Fitting a nanobody to an acidic surface of a DUF2283 protein

The site considered here, on a bacterial DUF2283 domain-containing protein, mixes acidic side chains with small nonpolar patches across several strands and their loops. A binder has to cover the nonpolar surface while leaving the nearby carboxylates either in water or with a polar partner.

The target sequence is: MKFTYDPEADAAYFRLSKTRPQAAVEVREGVILHVTEHDKIVGIEILDAKSRLPIPALMKSPVADGAHSH

The starting nanobody sequence is: QVQLVESGGGLVQAGGSLRLSCAASGRYSSSYPFGWYRQAPGKQRELVAAINRRGGTVYGDFVKGRFTISRGNAKNTVYLQMNSLSVEDTAVYYCAALPSHLYDVEELLYLPFEYWGQGTQVTVSS

Here is the predicted structure of the unmutated complex.
């Protein structure tokens, strides 16, 4: 998993796979899933990211993976 | 999330000009790339022009400098200025939007757009 933040656009991106996305689907205002043709989620884009996410903390530490199975 | 409404279609003589407009709604529509597509009877829908958030543009090869895509100051209105029209330009013209700014302007030629308007008819008479 790789996290990037674009301060000009105030947009965050979580890259979940190396596979190139084939489409972008907005599931909530400013929440976009990047998917393949089989609806696998390969990335998550968040707009207004500074107001929604702890950007400083995300920039300093690896984004937690899907957590170890409980 | 985005609704698109086209206007400005109609009947025009060959060699004439027409300006299409697209009004976009939605909280983030000003951040999204827009495109104009067209579909003539019996043909596949094809990209005419696209414009990204920063004003970068691409055009279909058939445009050959005759058409110009542009964006209003508020970035939620998109225009297509069509000059030197010919009968081969007769089609339904659609406004479309892609909910992402992560792609290069050249990638807009190949990516499917998510949001679509109802279309506006352009008819060029000889």
């Amino acid at each position: 998993m790789k996290f990037t933040y674009d301060p000009e656009a105030d947009a965050a991106y979580f890259r979940l796979s190396k596979t190139r996305p084939q489409a972008a689907v907005e599931v909530r205002e400013g929440v976009i899933l990047h998917v393949t043709e089989h609806d696998k989620i390969v990335g998550i884009e968040i707009l207004d990211a500074k107001s929604r996410l702890p950007i400083p903390a995300l920039m300093k530490s690896p984004v937690a993976d899907g957590a170890h199975s409980h | 999330q985005v609704q698109l409404v086209e206007s400005g279609g109609g009947l025009v003589q060959a060699g004439g000009s027409l300006r299409l407009s697209c009004a976009a709604s939605g909280r983030y529509s000003s951040s999204y790339p827009f495109g104009w597509y067209r579909q003539a009877p019996g043909k596949q829908r094809e990209l005419v022009a696209a414009i990204n958030r920063r004003g970068g543009t691409v055009y279909g090869d058939f445009v050959k400098g005759r058409f110009t895509i542009s964006r209003g100051n508020a970035k939620n209105t998109v225009y297509l200025q069509m000059n030197s029209l010919s009968v081969e330009d007769t089609a339904v013209y659609y406004c479309a939007a892609l909910p992402s700014h992560l792609y290069d302007v050249e990638e807009l030629l190949y990516l499917p757009f998510e949001y679509w308007g109802q279309g506006t008819q352009v008819t060029v008479s000889s």

At the outset, the binder's CDR1 lies against target Glu26, Leu47 and Asp48, its CDR2 reaches Glu8 and Ala9, and its CDR3 extends from Glu45 and His34 to the target stretch that begins at Pro21. Each mutant is made from the best design so far, called the template, and is compared with it. All structures, and all verdicts on whether binding improves, weakens or holds, are computed rather than measured.

R27K, in CDR1, scores level with the starting template. Lysine forms the same salt bridge to target Asp48 as arginine does, which suggests that either positive group serves here. The template keeps Arg27.

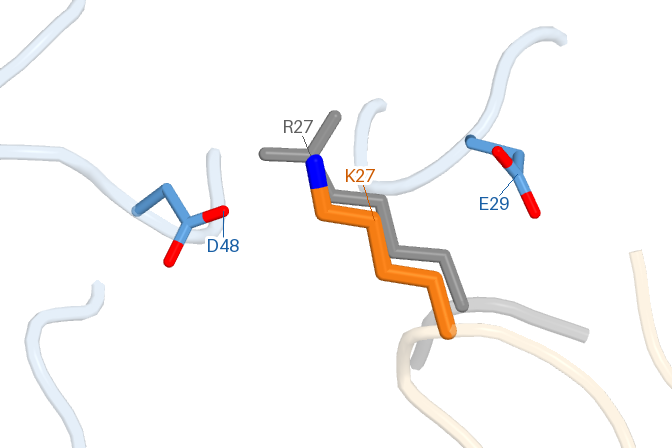
R27K beside target Glu29 and Asp48, with the old side chain in gray, the new one in orange and target residues in blue. Here and below, any dashes link polar atoms that lie close in one sampled model; a bond that most other predictions lack is treated as absent in the text.

H101R, in CDR3, is predicted to bind about as well as the template. The histidine rests on target Ala9 and hydrogen-bonds to Glu45. Arginine adds a hydrogen bond to the Ala9 backbone and reaches target Leu47, while holding Glu45 through its own backbone. The added contacts bring no net gain, and the mutation is not kept.

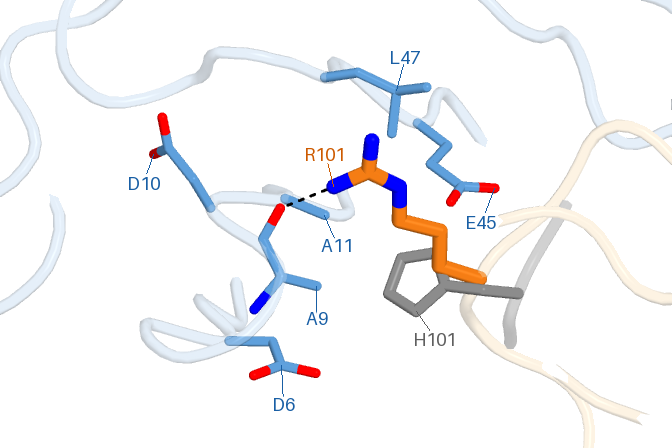
H101R among target Asp6, Ala9, Glu45 and Leu47.

With Y103F, also in CDR3, the mutant scores above the template and replaces it. Removing the hydroxyl ends a hydrogen bond to target His34, but the ring still lies against target Pro21 and His34 and now meets Ala24. Binder Ser100 takes up a hydrogen bond to His34, so the histidine keeps a polar partner while the ring, plausibly, settles better on nonpolar surface.

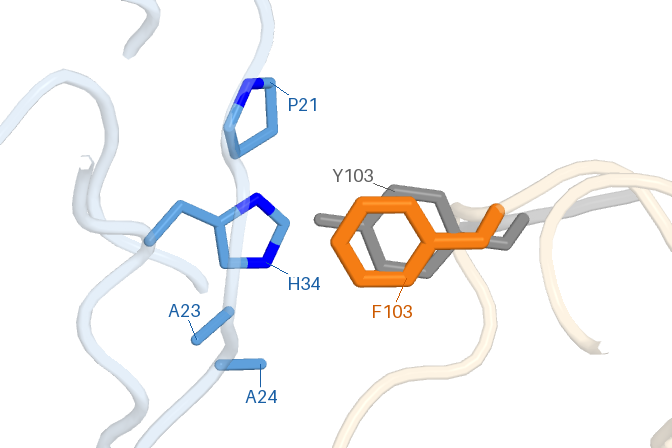
Y103F with target Pro21, Ala23, Ala24 and His34.

The double mutant Y28H and S100L scores far below the template. In CDR1, Tyr28 covers target Glu29, Gly30, Leu47 and Asp48 and hydrogen-bonds to Asp48 and Arg52, while Ser100 in CDR3 bonds to target His34 and Glu45. Histidine has less reach than tyrosine, and a leucine side chain cannot hydrogen-bond. Either could be costly, but the mutant cannot be placed reliably on the target, and it is discarded.

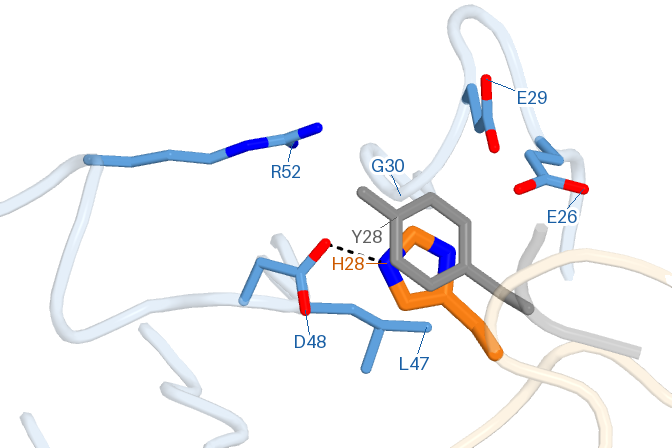
Y28H with target Glu29, Gly30, Leu47, Asp48 and Arg52.

Y28E together with L102D is predicted to bind far worse. In the template, Leu102 of CDR3 lies against target Tyr13, His34 and Glu45. No trustworthy arrangement emerges for the mutant, so its contacts are unknown. Exchanging two packing side chains for carboxylates near target Asp48 and Glu45 probably adds repulsion to the loss of nonpolar contact, though the share of each mutation is unresolved.

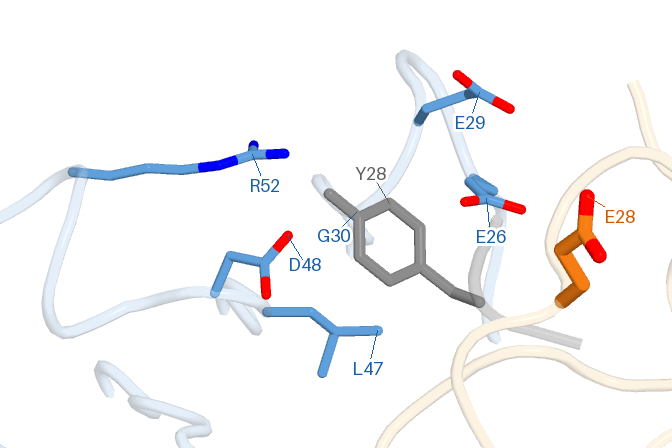
Y28E, laid onto the template's pose, near target Glu26, Glu29, Leu47, Asp48 and Arg52.

Y110R, in CDR3, leaves predicted binding about where it was. The tyrosine has no lasting contact with the target, whereas arginine lies along target Arg20 and hydrogen-bonds to the Pro21 backbone. This brings like charges together, and the binder loses both the salt bridge from its Glu107 to Arg20 and the contact of its Phe103 with target Ala24. Gains and losses appear to cancel, and the template stands.

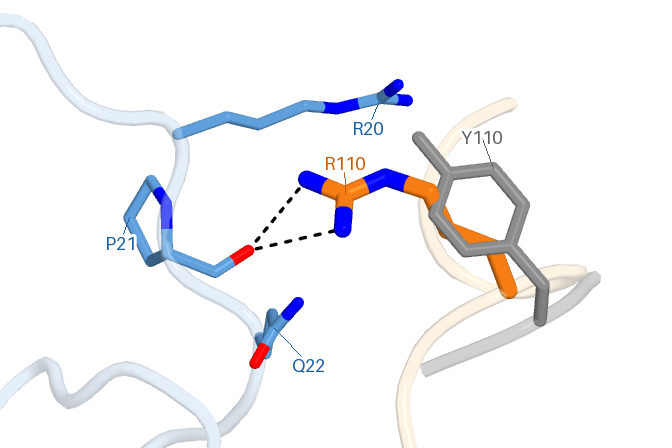
Y110R beside target Arg20, Pro21 and Gln22.

Combining S31K with Y110R gives a mutant that scores above the template, and both mutations are carried forward. In CDR1, where Ser31 has no regular partner, lysine hydrogen-bonds to the backbone of target Ala9 and leans on Leu47. Binder Arg110 makes the same contacts as before, this time without the loss of the Glu107 salt bridge. Since Y110R alone is neutral, the lysine appears to make the difference, although it may need the arginine to do so.

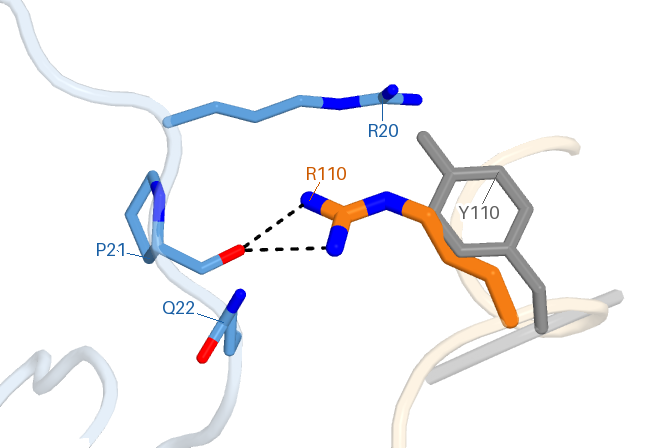
Y110R in the double mutant, with target Arg20, Pro21 and Gln22.

Y28F scores far below this new template. Only a hydroxyl is removed, yet the binder shifts on the target, its Phe28 finds no stable contact, and its Pro99 leaves target Val25. The tyrosine's hydrogen bonds to target Asp48 and Arg52 therefore seem to hold the ring in place, and perhaps to orient the whole binder.

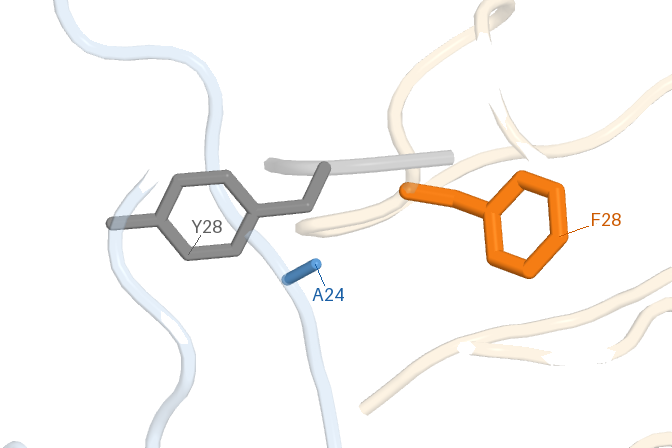
Y28F with target Ala24, the template laid onto the mutant's pose.

For F103I, predicted binding is essentially unchanged. Isoleucine gives up the ring's contacts with target Pro21 and His34, and binder Leu102 also leaves His34, while binder His101 gains packing against target Ala11 and Glu45. The aromatic contact is apparently dispensable when the loop can compensate. The template retains Phe103.

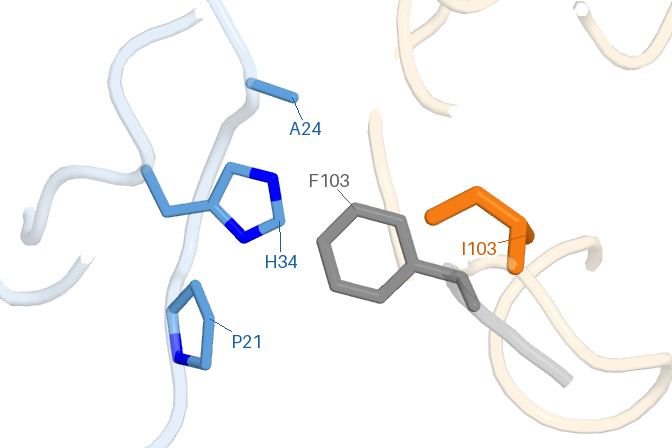
F103I near target Pro21, Ala24 and His34.

The pair Y32F and H101G scores on a par with the template and is not adopted. In CDR1, Phe32 stays against target Glu26 and Leu47 but lacks the tyrosine's hydrogen bond to Glu26. Binder Gly101 only grazes target Glu45, whereas histidine bonds to it and touches Ala9, and binder Arg27 gains contact with target Glu29. In this combination, at least, the lost hydrogen bonds seem expendable.

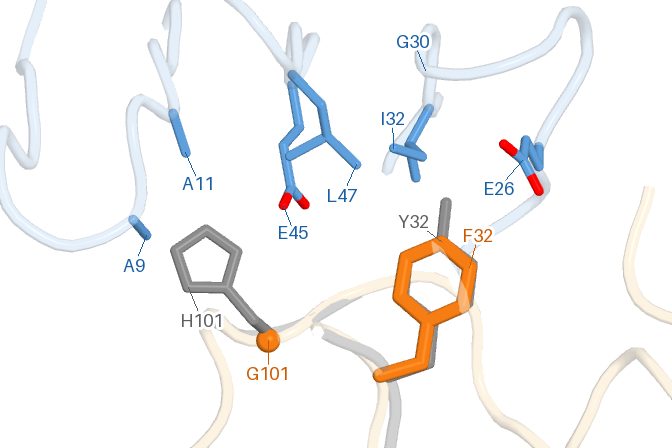
Y32F and H101G with target Ala9, Glu26, Glu45 and Leu47.

L102P with L111A, both in CDR3, is predicted to bind far worse than the template. The first leucine ordinarily contacts target Tyr13, His34 and Glu45, and the second Gln22. The mutant's position on the target is too uncertain to interpret. Proline may distort the loop and alanine removes packing surface, but the two effects cannot be separated.

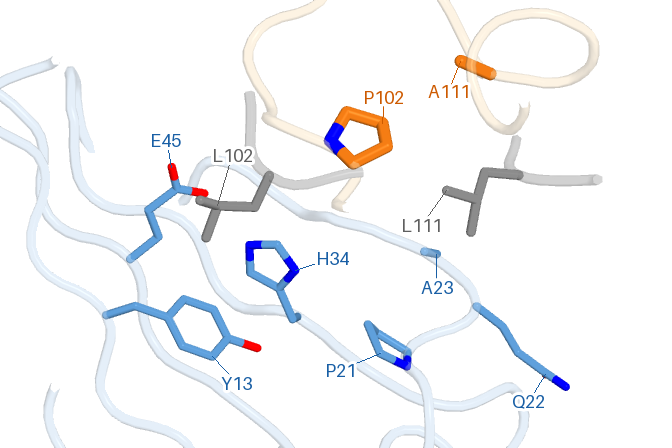
L102P and L111A with target Tyr13, Gln22, His34 and Glu45.

R53H, in CDR2, makes no clear difference to predicted binding. The arginine's salt bridge to target Glu8 disappears, histidine finds nothing to replace it, and binder His101 loses touch with target Ala9. The neighbouring binder Arg54 also pairs with Glu8, which may explain the tolerance. Arg53 stays in the template.

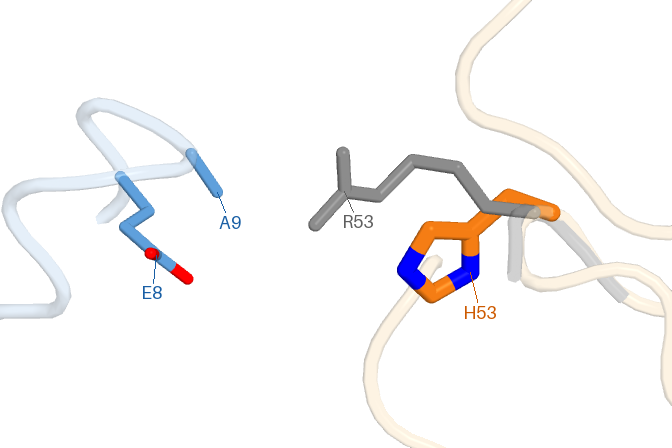
R53H beside target Glu8 and Ala9.

Y115L, at the end of CDR3, scores far below the template. Tyrosine hydrogen-bonds to target Glu26, while the shorter, nonpolar leucine makes no persistent contact. That bond probably matters, though the ring may also support the base of the loop. Binder Tyr32 gave up its bond to the same glutamate with little apparent cost, so bonds to one residue need not be of equal value.

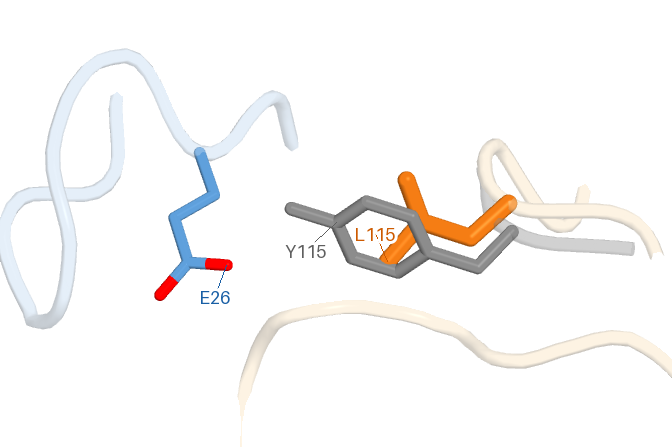
Y115L with target Glu26.

The mutant carrying R54K in CDR2 and L98Y in CDR3 is predicted to bind far worse. Lysine preserves the salt bridge to target Glu8, and tyrosine presses on target Ala23 and Ala24, where leucine only brushes Ala24. Binder Pro99 trades target Val25 and Glu26 for Ala24, binder His101 gains packing, and binder Arg53 loses its bridge to Glu8. The bulkier tyrosine may displace CDR3, but neither mutation is tested alone.

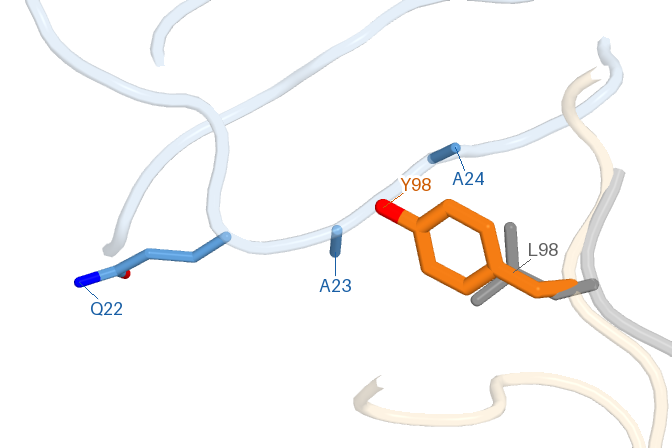
L98Y against target Gln22, Ala23 and Ala24.

H101A scores above the template and is carried forward. Alanine keeps the backbone hydrogen bond to target Glu45 while shedding the histidine's side-chain contacts. Binder Arg53 now touches target Ala9 and forms a salt bridge with Asp6, and binder Leu102 reaches target Ala11, although it and Ser100 let go of target His34. A small residue may let its neighbours settle closer. Glycine brought no such gain, perhaps because it is more flexible or because Y32F accompanied it.

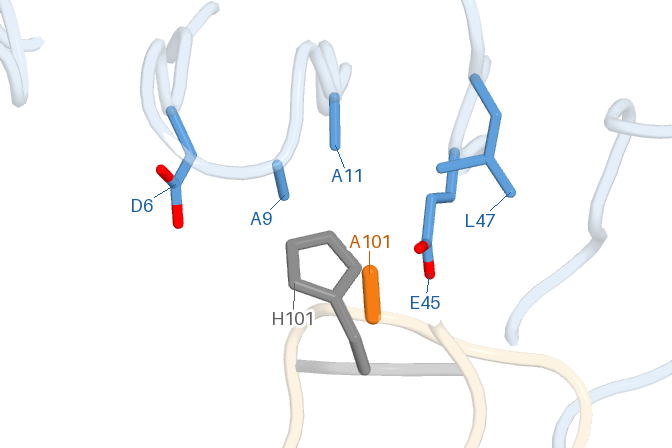
H101A among target Asp6, Ala9, Ala11, Glu45 and Leu47.

P112T, in CDR3, scores about the same as the updated template. Proline's contact with target Ala23 gives way to hydrogen bonding with Gln22, including a bond between the two backbones. Other CDR3 contacts form nearby, but binder Lys31, Tyr32 and Glu107 lose target Leu47, Ile32 and Arg20, respectively. The interface seems to be rearranged without benefit, and proline stays.

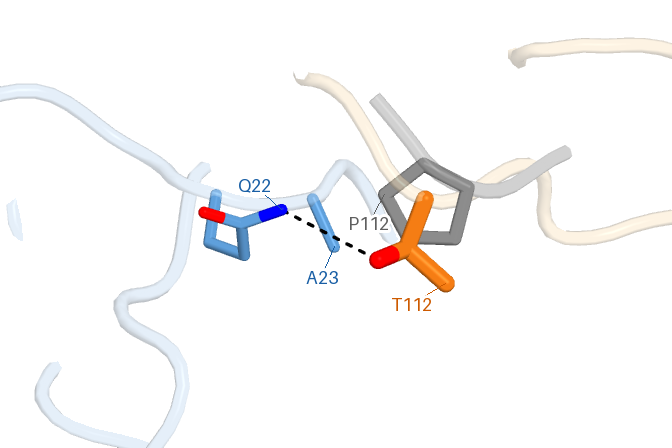
P112T beside target Gln22 and Ala23.

F103Y with R110S is predicted to bind worse than the template. The restored tyrosine hydrogen-bonds to target His34 but loses Pro21. Serine makes none of the arginine's contacts with target Arg20 and Pro21, and the salt bridge from binder Glu107 to Arg20 disappears. The result agrees with the earlier preference for phenylalanine over tyrosine, though either mutation could contribute.

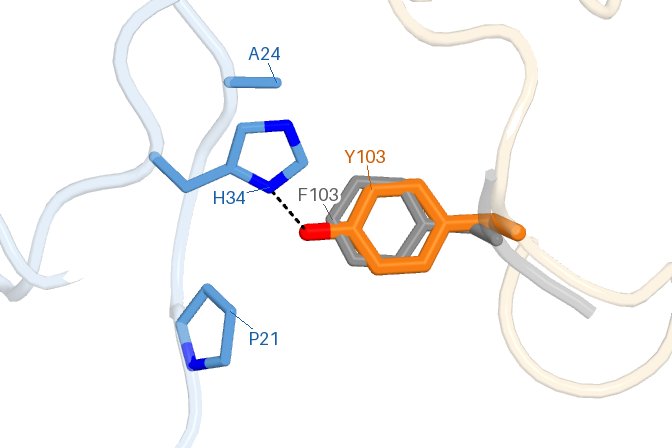
F103Y with target Pro21, Ala24 and His34.

P112Q scores neither clearly above nor below the template and is not kept. Like threonine, glutamine exchanges the contact with target Ala23 for a bond between its own backbone and that of Gln22. Binder Pro99 gains target Ala24 as binder Lys31 loses target Leu47. The new bond probably reflects the backbone NH that proline lacks, and in neither mutant does it yield a net advantage.

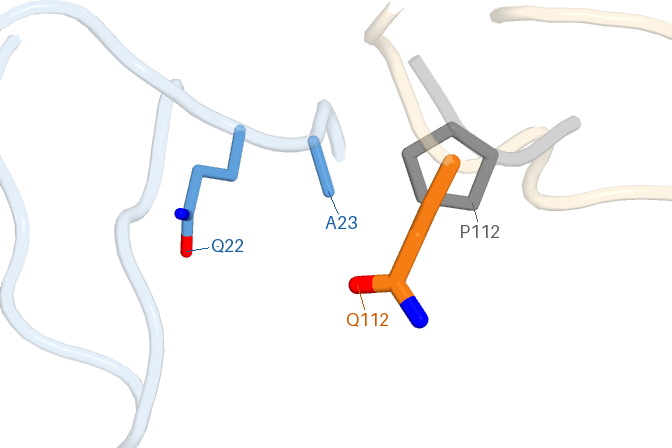
P112Q beside target Gln22 and Ala23.

The best design overall carries S31K, H101A, Y103F and Y110R. It scores far above the starting nanobody, and its interface is predicted with confidence.

Its sequence is: QVQLVESGGGLVQAGGSLRLSCAASGRYSSKYPFGWYRQAPGKQRELVAAINRRGGTVYGDFVKGRFTISRGNAKNTVYLQMNSLSVEDTAVYYCAALPSALFDVEELLRLPFEYWGQGTQVTVSS

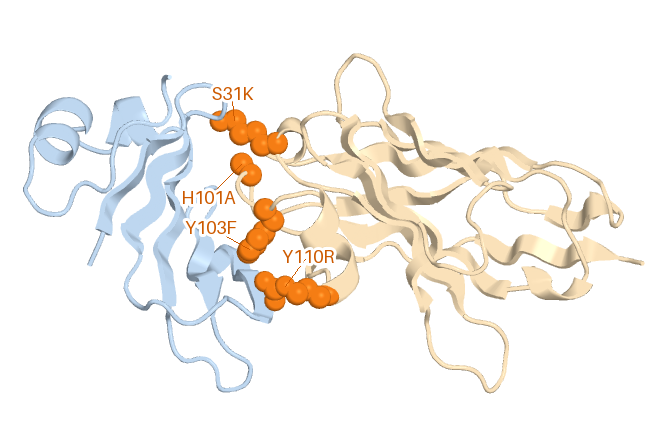
The whole final complex, with the target in pale blue, the binder in pale orange and the side chains that differ from the start as orange spheres.

Against this target, the predictions favor a binder anchored by tyrosines at positions 28 and 115. The first covers the target surface around Gly30 and Leu47 while bonding to Asp48 and Arg52, and the second bonds to target Glu26. Positive side chains suit the surrounding acidic surface: arginine or lysine at binder position 27, lysine at 31, and the CDR2 arginines facing target Asp6 and Glu8, of which Arg53 is replaceable. In CDR3 the preferred pattern is Ser100 and a small Ala101, both bonded to target Glu45, followed by Leu102 and a nonpolar phenylalanine or isoleucine at 103. The case for Ser100 and Leu102 rests on double mutants only. Binder position 110 accepts tyrosine or arginine, and 112 accepts proline, threonine or glutamine.

The predictions argue most directly against replacing either anchoring tyrosine with a side chain that cannot hydrogen-bond. Less directly, they disfavor acidic residues at binder positions 28 and 102, proline at 102 and added bulk at 98. Extra contacts alone are a poor guide to predicted binding, since a bond gained in one place often comes with a loss elsewhere in the interface.